The target is a heavy-metal-associated domain-containing protein from Lactobacillales. The site considered here combines helical surfaces with neighbouring loops and presents both charged and nonpolar side chains.

Target sequence: MKQVISIENMSCQNCAKHVTEQLKALPGVSQVEVSLEDNVAQVETNQEHSLQDYQAALEDTIYKAIAVN

The starting binder was a nanobody: EVQLAESGGGLVEPGGSLRLSCAASGRIFYISYMGWGRQAPGKQRELVATISSRGRAIYVDSVKGRFTISRDNAKNTVYLQMNSLKPEDTAVYYCNALAYDDDDDPVDSWGQGTQVTVSS

Here is the predicted structure of the unmutated complex.
């Protein structure tokens, strides 16, 4: 399944790399694709995750998950 | 470069418990999450549990309520308490950490693995 996460504070090229590696911490995630233009990450996963899970995966960073769409 | 050293695996009867430990060492500026994955025979490695530097844990659905991840940031060590073990939990368990070096580059590291076998 695919989940689309809105993420604030992604303003640079390194932001995509950091977000990608942090979101791979979620069990079941196989692919992460970040769009700086749309301020989203697309996550391919076999286990659905809540907004709280995405917030926990990013809590060590400046990036903030604000919605799962 | 981060080195991860696991211990605590073994053979246990169904319903039993094991506690895994893993210490991180080496060239580390900052460790973000730590976690555990496992690889059962004939299967791909899967993350089982991860824990943030602030102690927030996320589990794969199949172990919720049975496994507890914890960490000691002063020792850069992560633990997995595995209770109510089932034969399906049989796998090689690998320690995992996401670290950042002093150039702010993420480095995802895995340990050598420790065997957990749940059998009568």
């Amino acid at each position: 399944m695919k989940q689309v996460i809105s993420i604030e504070n992604m303003s640079c090229q390194n932001c995509a790399k950091h977000v990608t590696e942090q979101l791979k911490a979620l069990p079941g995630v196989s692919q992460v694709e970040v769009s700086l233009e749309d301020n989203v990450a697309q996550v391919e996963t076999n286990q659905e995750h809540s907004l709280q899970d995405y917030q926990a995966a990013l809590e060590d960073t400046i990036y903030k998950a604000i919605a799962v769409n | 470069e981060v080195q991860l050293a696991e211990s605590g695996g073994g053979l246990v009867e169904p319903g039993g418990s094991l506690r895994l430990s893993c210490a991180a060492s080496g060239r580390i500026f900052y460790i973000s999450y730590m976690g555990w994955g496992r690889q059962a025979p004939g299967k791909q490695r899967e993350l089982v549990a991860t824990i943030s530097s602030r102690g927030r844990a996320i589990y794969v659905d199949s172990v919720k309520g049975r496994f507890t991840i914890s960490r000691d940031n002063a020792k850069n060590t992560v633990y997995l308490q595995m209770n109510s073990l089932k034969p399906e939990d049989t796998a090689v368990y690998y320690c995992n950490a996401l670290a950042y070096d002093d150039d702010d580059d993420p480095v995802d590291s895995w340990g050598q693995g420790t065997q957990v076998t749940v059998s009568s």

Residues are numbered sequentially along each chain, rather than by an antibody scheme. All structures were predicted, and every outcome came from comparing computed interfaces, not from measurement.

Initially, the binder's CDR1 and CDR2 loops met target residues Gln22, Ala25, Glu59 and Asp60. CDR2 and the framework also covered the target's Leu26, Pro27 and Gln47, while CDR3 lay against its Lys17, His18, Glu21 and Gln22. Each trial mutated the current lead, at first this starting binder, and mutations were carried forward only where stated.

## Trial 1: positions 56 and 100

With asparagine in place of Arg56 in CDR2 and serine in place of Tyr100 in CDR3, computed binding went down sharply. Arg56 had formed a salt bridge with target Glu59, and Tyr100 had rested against target His18 and hydrogen-bonded to Gln22. The variant had no reliable pose, and the two mutations' effects could not be separated.

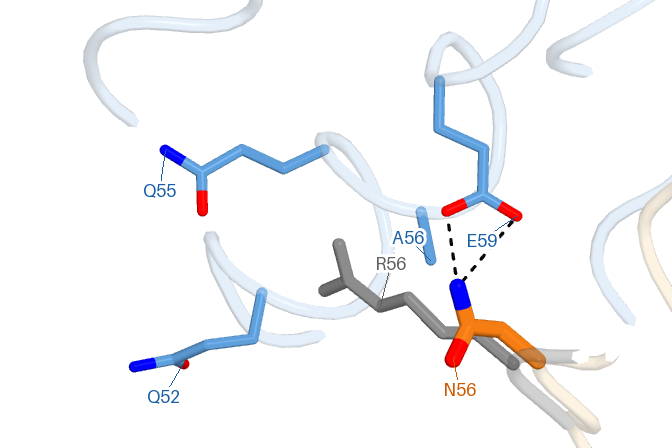
Asparagine in place of Arg56 near target Ala56 and Glu59, with the old side chain gray, the new one orange and target residues blue. These views use one predicted model apiece and draw its polar contacts as dashes; the text follows the consensus of the predictions, so the two can differ.

## Trial 2: positions 32 and 54

Leucine in place of Ser32 in CDR1, with phenylalanine in place of Arg54 in CDR2, was predicted to be strongly deleterious. Ser32 had hydrogen-bonded to target Gln22 and Asp60, and Arg54 to the backbone of target Glu59. Neither new side chain can make such bonds, which may explain why the binder could not be confidently placed.

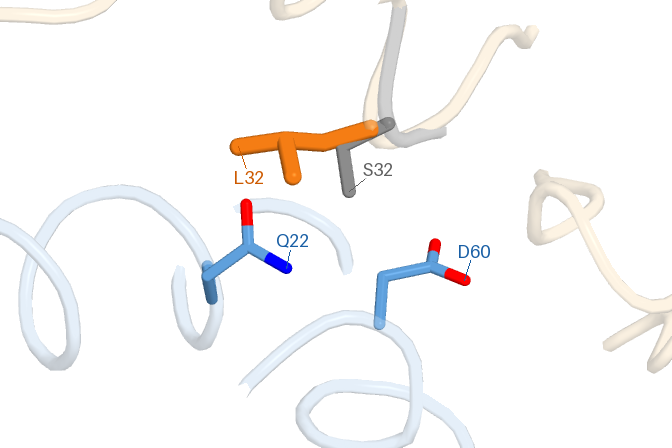
Leucine in place of Ser32, overlaid on the earlier pose beside target Gln22 and Asp60.

## Trial 3: positions 50 and 59

Computed binding fell steeply with valine in place of Thr50 and glycine in place of Tyr59, both in CDR2. Valine, similar in shape to threonine but without a hydroxyl, lost the hydrogen bond to the backbone of target Ala25. Glycine kept the backbone bond to target Gln47, but binder Asp61 lost a bond to that residue and Arg56 lost its salt bridge. Either mutation could have been responsible.

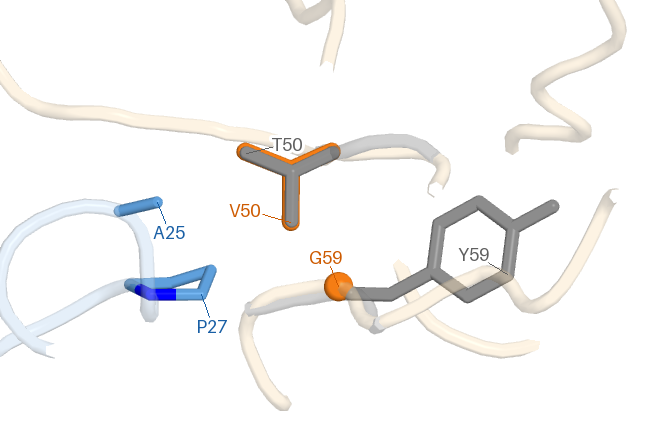
Valine in place of Thr50 and glycine in place of Tyr59, with target Ala25 and Pro27.

## Trial 4: position 58

Lysine in place of Ile58 in CDR2 was predicted to be highly deleterious. Isoleucine had packed against target Leu26, Pro27 and Asp53, whereas the variant had no dependable pose. Burying a charge on this largely nonpolar patch was probably costly, despite the nearby aspartate.

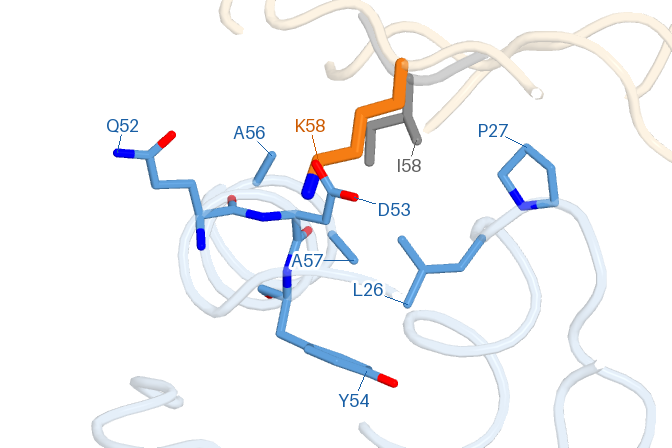
Lysine in place of Ile58, overlaid on the earlier pose near target Leu26, Pro27 and Asp53.

## Trial 5: position 56

With threonine in place of Arg56, computed binding went up, and this variant became the current lead. Threonine still packed against target Ala56 and exchanged the salt bridge with target Glu59 for a hydrogen bond, while binder Tyr30 lost contact with target Asp60. The salt bridge was thus dispensable, perhaps because ordering a long, flexible arginine offset its benefit.

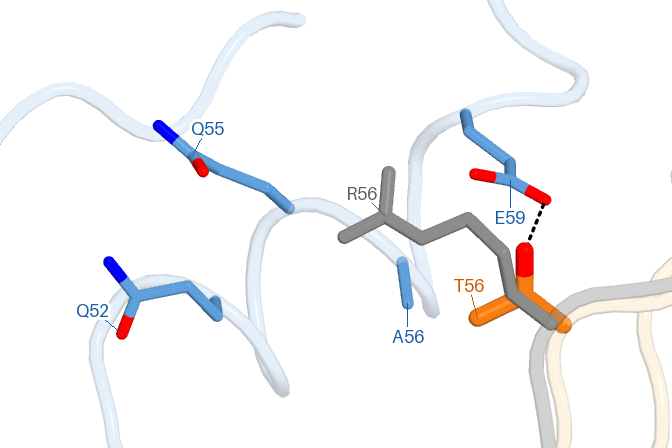
Threonine in place of Arg56, beside target Ala56 and Glu59.

## Trial 6: positions 100 and 106

Threonine in place of Tyr100 and aspartate in place of Pro106, both in CDR3, sent computed binding far down. The tyrosine had contacted target His18 and Gln22, and the proline target Lys17, His18 and Glu21. No trustworthy pose remained. Losing both rings, or adding an acid near Glu21, may have unsettled the loop.

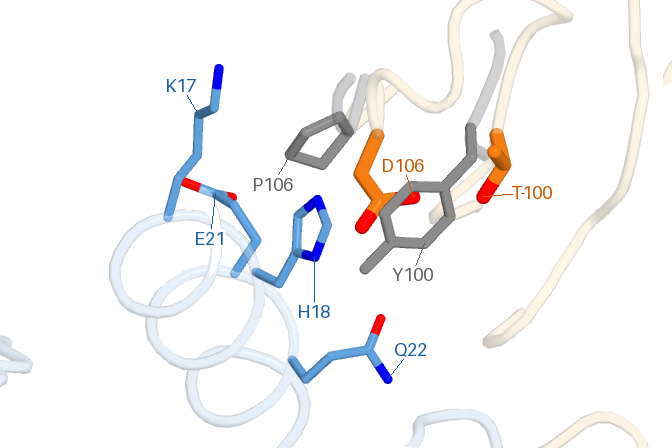
Aspartate in place of Pro106 and threonine in place of Tyr100, overlaid on the earlier pose with target Lys17, His18, Glu21 and Gln22.

## Trial 7: positions 33 and 52

Isoleucine in place of Tyr33 in CDR1, together with threonine in place of Ser52 in CDR2, was predicted to be beneficial, and both entered the current lead. Like their predecessors, Ile33 packed against target Ala25 and Thr52 hydrogen-bonded to target Glu59. Some packing elsewhere was lost, so the contacts did not explain the gain, and neither mutation could be credited alone.

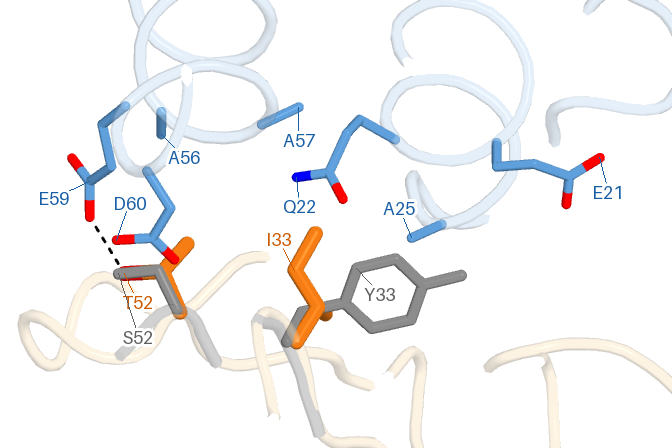
Isoleucine in place of Tyr33 and threonine in place of Ser52, near target Ala25 and Glu59.

## Trial 8: position 58

Computed binding went down with leucine in place of Ile58. Leucine kept contact with target Pro27 and Asp53 but not Leu26, and binder Leu47 also lost contact with Pro27. Because these isomers differ only in branching, shape apparently mattered here as well as hydrophobicity.

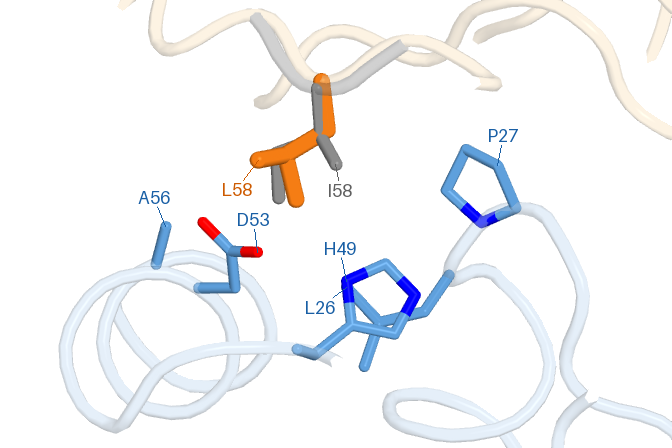
Leucine in place of Ile58, near target Leu26, Pro27 and Asp53.

## Trial 9: positions 56 and 100

The pairing of serine in place of Thr56 with arginine in place of Tyr100 was predicted to be deleterious. Serine kept the hydrogen bond to target Glu59 but no longer packed against target Ala56. Arginine bonded to the backbone of target Asp60, giving up the tyrosine's contacts with His18 and Gln22. Binder Ser32 and Ser53 each lost a bond to Asp60, so the new interaction seemed a poor exchange.

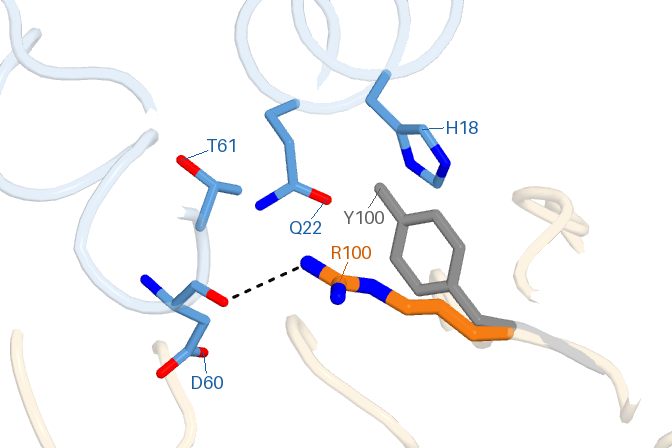
Arginine in place of Tyr100, with target His18, Gln22 and Asp60.

## Trial 10: position 102

Glutamate in place of Asp102 in CDR3 was predicted to be neutral and was not retained. Neither residue made persistent contact with the target, and the charge was unchanged, so the extra length probably mattered little.

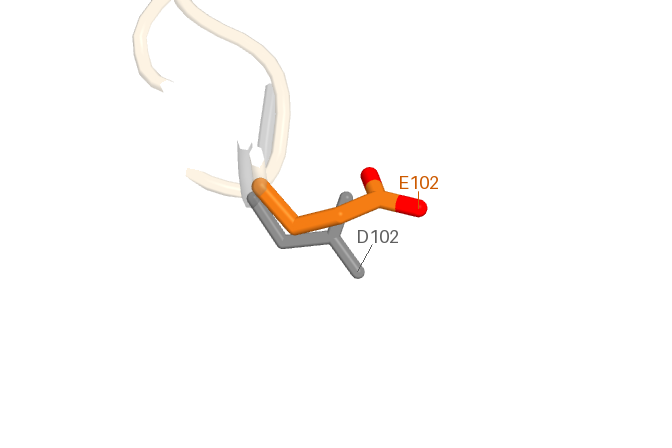
Glutamate in place of Asp102, with no target residue close enough to be drawn.

## Trial 11: position 33

With glycine in place of Ile33, computed binding dropped sharply. Packing against target Ala25 disappeared, as did hydrogen bonds from binder Thr50 to Ala25 and from binder Asp61 to target Gln47. A substantial side chain here appeared to support the surrounding interface.

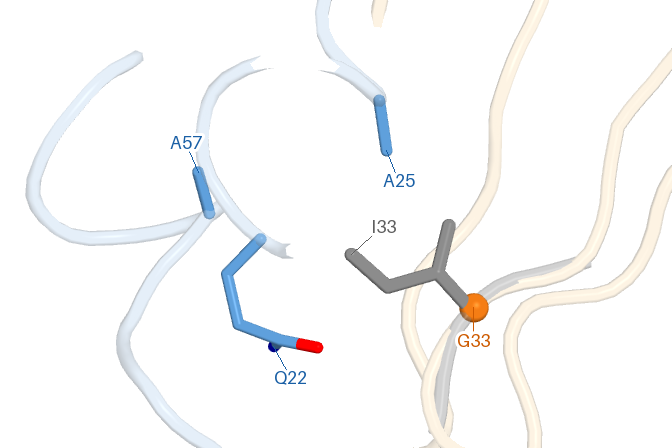
Glycine in place of Ile33, near target Gln22, Ala25 and Ala57.

## Trial 12: position 50

Glycine in place of Thr50 was predicted to be severely deleterious. The hydrogen bond to the backbone of target Ala25 vanished, leaving only a glancing contact with Pro27. New packing elsewhere did not offset further lost bonds to target Gln47, Glu59 and Asp60. Together with the valine variant, this suggested that the threonine hydroxyl helped position the binder.

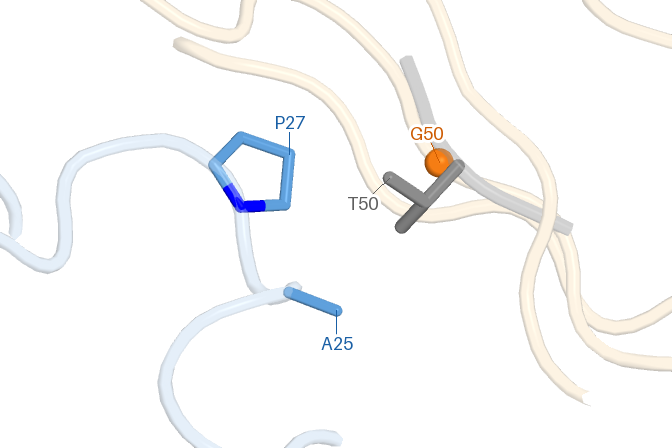
Glycine in place of Thr50, beside target Ala25 and Pro27.

## Trial 13: position 106

Glutamine in place of Pro106 lowered computed binding. It gained a hydrogen bond to the backbone of target His18 but lost proline's packing against target Lys17. Binder Asp105 lost its salt bridge to that lysine, and two CDR2 hydrogen bonds also disappeared. Proline's rigid ring may have held CDR3 in a suitable shape.

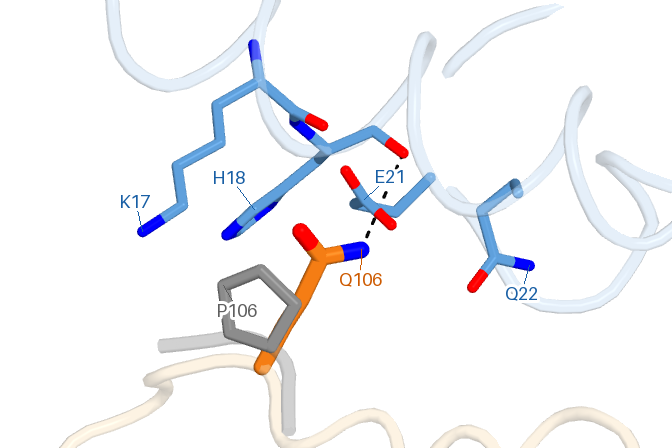
Glutamine in place of Pro106, with target Lys17, His18 and Glu21.

## Trial 14: positions 32 and 59

For asparagine in place of Ser32 and lysine in place of Tyr59, computed binding went down greatly. Serine had bridged target Gln22 and Asp60, whereas asparagine bonded only to Gln22. Lysine preserved the backbone bond to target Gln47, but binder Asp61 lost a bond there, as when Tyr59 was previously replaced. The tyrosine may have supported that region, although its role was not isolated.

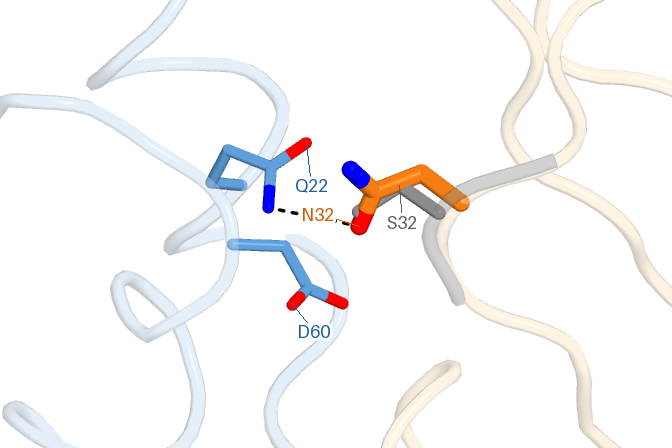
Asparagine in place of Ser32, near target Gln22 and Asp60.

## Trial 15: positions 58 and 107

Computed binding went up with phenylalanine in place of Ile58 and serine in place of Val107 in CDR3, and both joined the current lead. The aromatic ring kept isoleucine's contacts with target Leu26, Pro27 and Asp53 and extended to target Ala56 and Ala57. Binder Ile33 and Pro106 also gained packing, while position 107 had no lasting target contact before or after. Fuller coverage of the nonpolar patch was a plausible explanation, but the serine could have contributed indirectly.

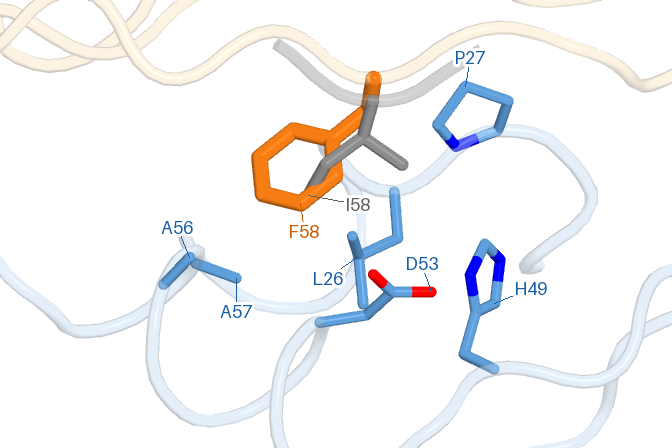
Phenylalanine in place of Ile58, among target Leu26, Pro27, Asp53, Ala56 and Ala57.

## Trial 16: position 56

Histidine in place of Thr56 left computed binding about the same and was not kept. Packing against target Ala56 persisted, although the hydrogen bond to target Glu59 was lost, as was binder Ser53's backbone bond to target Asp60. This position therefore did not seem to need a bond to Glu59.

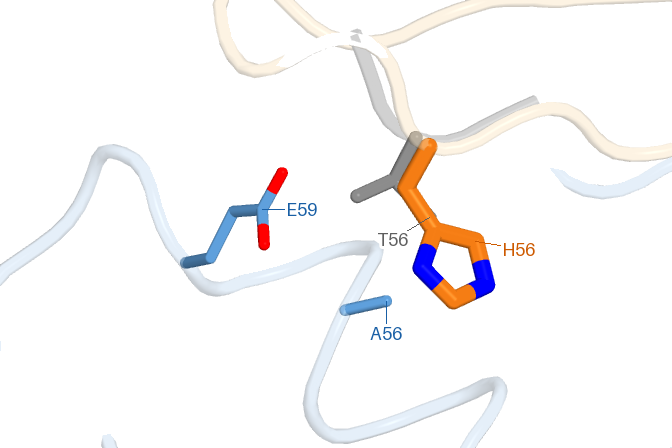
Histidine in place of Thr56, beside target Ala56 and Glu59.

## Trial 17: positions 54 and 106

Phenylalanine in place of Arg54, combined with tyrosine in place of Pro106, was predicted to be deleterious. Phenylalanine lay against target Glu59 and Asp60 but could not reproduce arginine's hydrogen bond and salt bridge to them. Tyrosine contacted target Glu21 while losing proline's contacts with Lys17 and His18. Either change could have accounted for the decline.

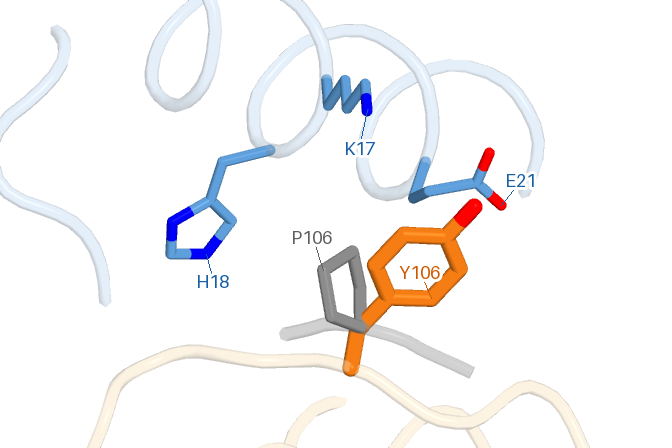
Tyrosine in place of Pro106, near target Lys17, His18 and Glu21.

## The resulting design

The best design came from trial 15, with a confidently modelled interface and far better computed binding than the start. It carried Ile33, Thr52, Thr56, Phe58 and Ser107.

Final sequence: EVQLAESGGGLVEPGGSLRLSCAASGRIFYISIMGWGRQAPGKQRELVATITSRGTAFYVDSVKGRFTISRDNAKNTVYLQMNSLKPEDTAVYYCNALAYDDDDDPSDSWGQGTQVTVSS

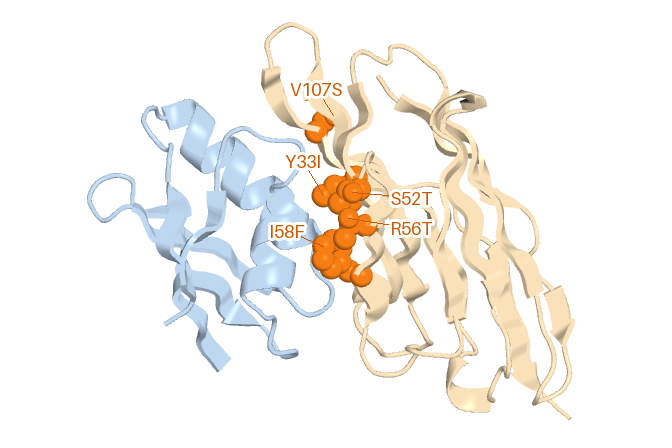
The whole final complex, with the target pale blue, the binder pale orange and side chains that differ from the start as orange spheres.

## What the target wants

The predictions favored well-fitted nonpolar side chains in the middle of the site: phenylalanine or isoleucine at binder position 58, against target Leu26 and Pro27, and isoleucine at 33, against target Ala25. Around these, they favored small hydroxyl residues at 32, 50, 52 and 53, bonding to target Gln22, Ala25, Glu59 and Asp60, with Arg54 beside the two acids. Position 56 accepted threonine or histidine against target Ala56. In CDR3, Tyr100 and Pro106 covered the helix bearing target His18, and Asp105 paired with target Lys17. Binder Tyr59 and Asp61 held target Gln47.

The predictions disfavored lysine or leucine at 58, glycine at 33 or 50, and glutamine at 106. Replacing Ser32, Arg54, Tyr59 or Tyr100 also fared poorly, though only in paired mutations. Binder Asp108 remained close to target Glu21, a possible repulsion that was never tested.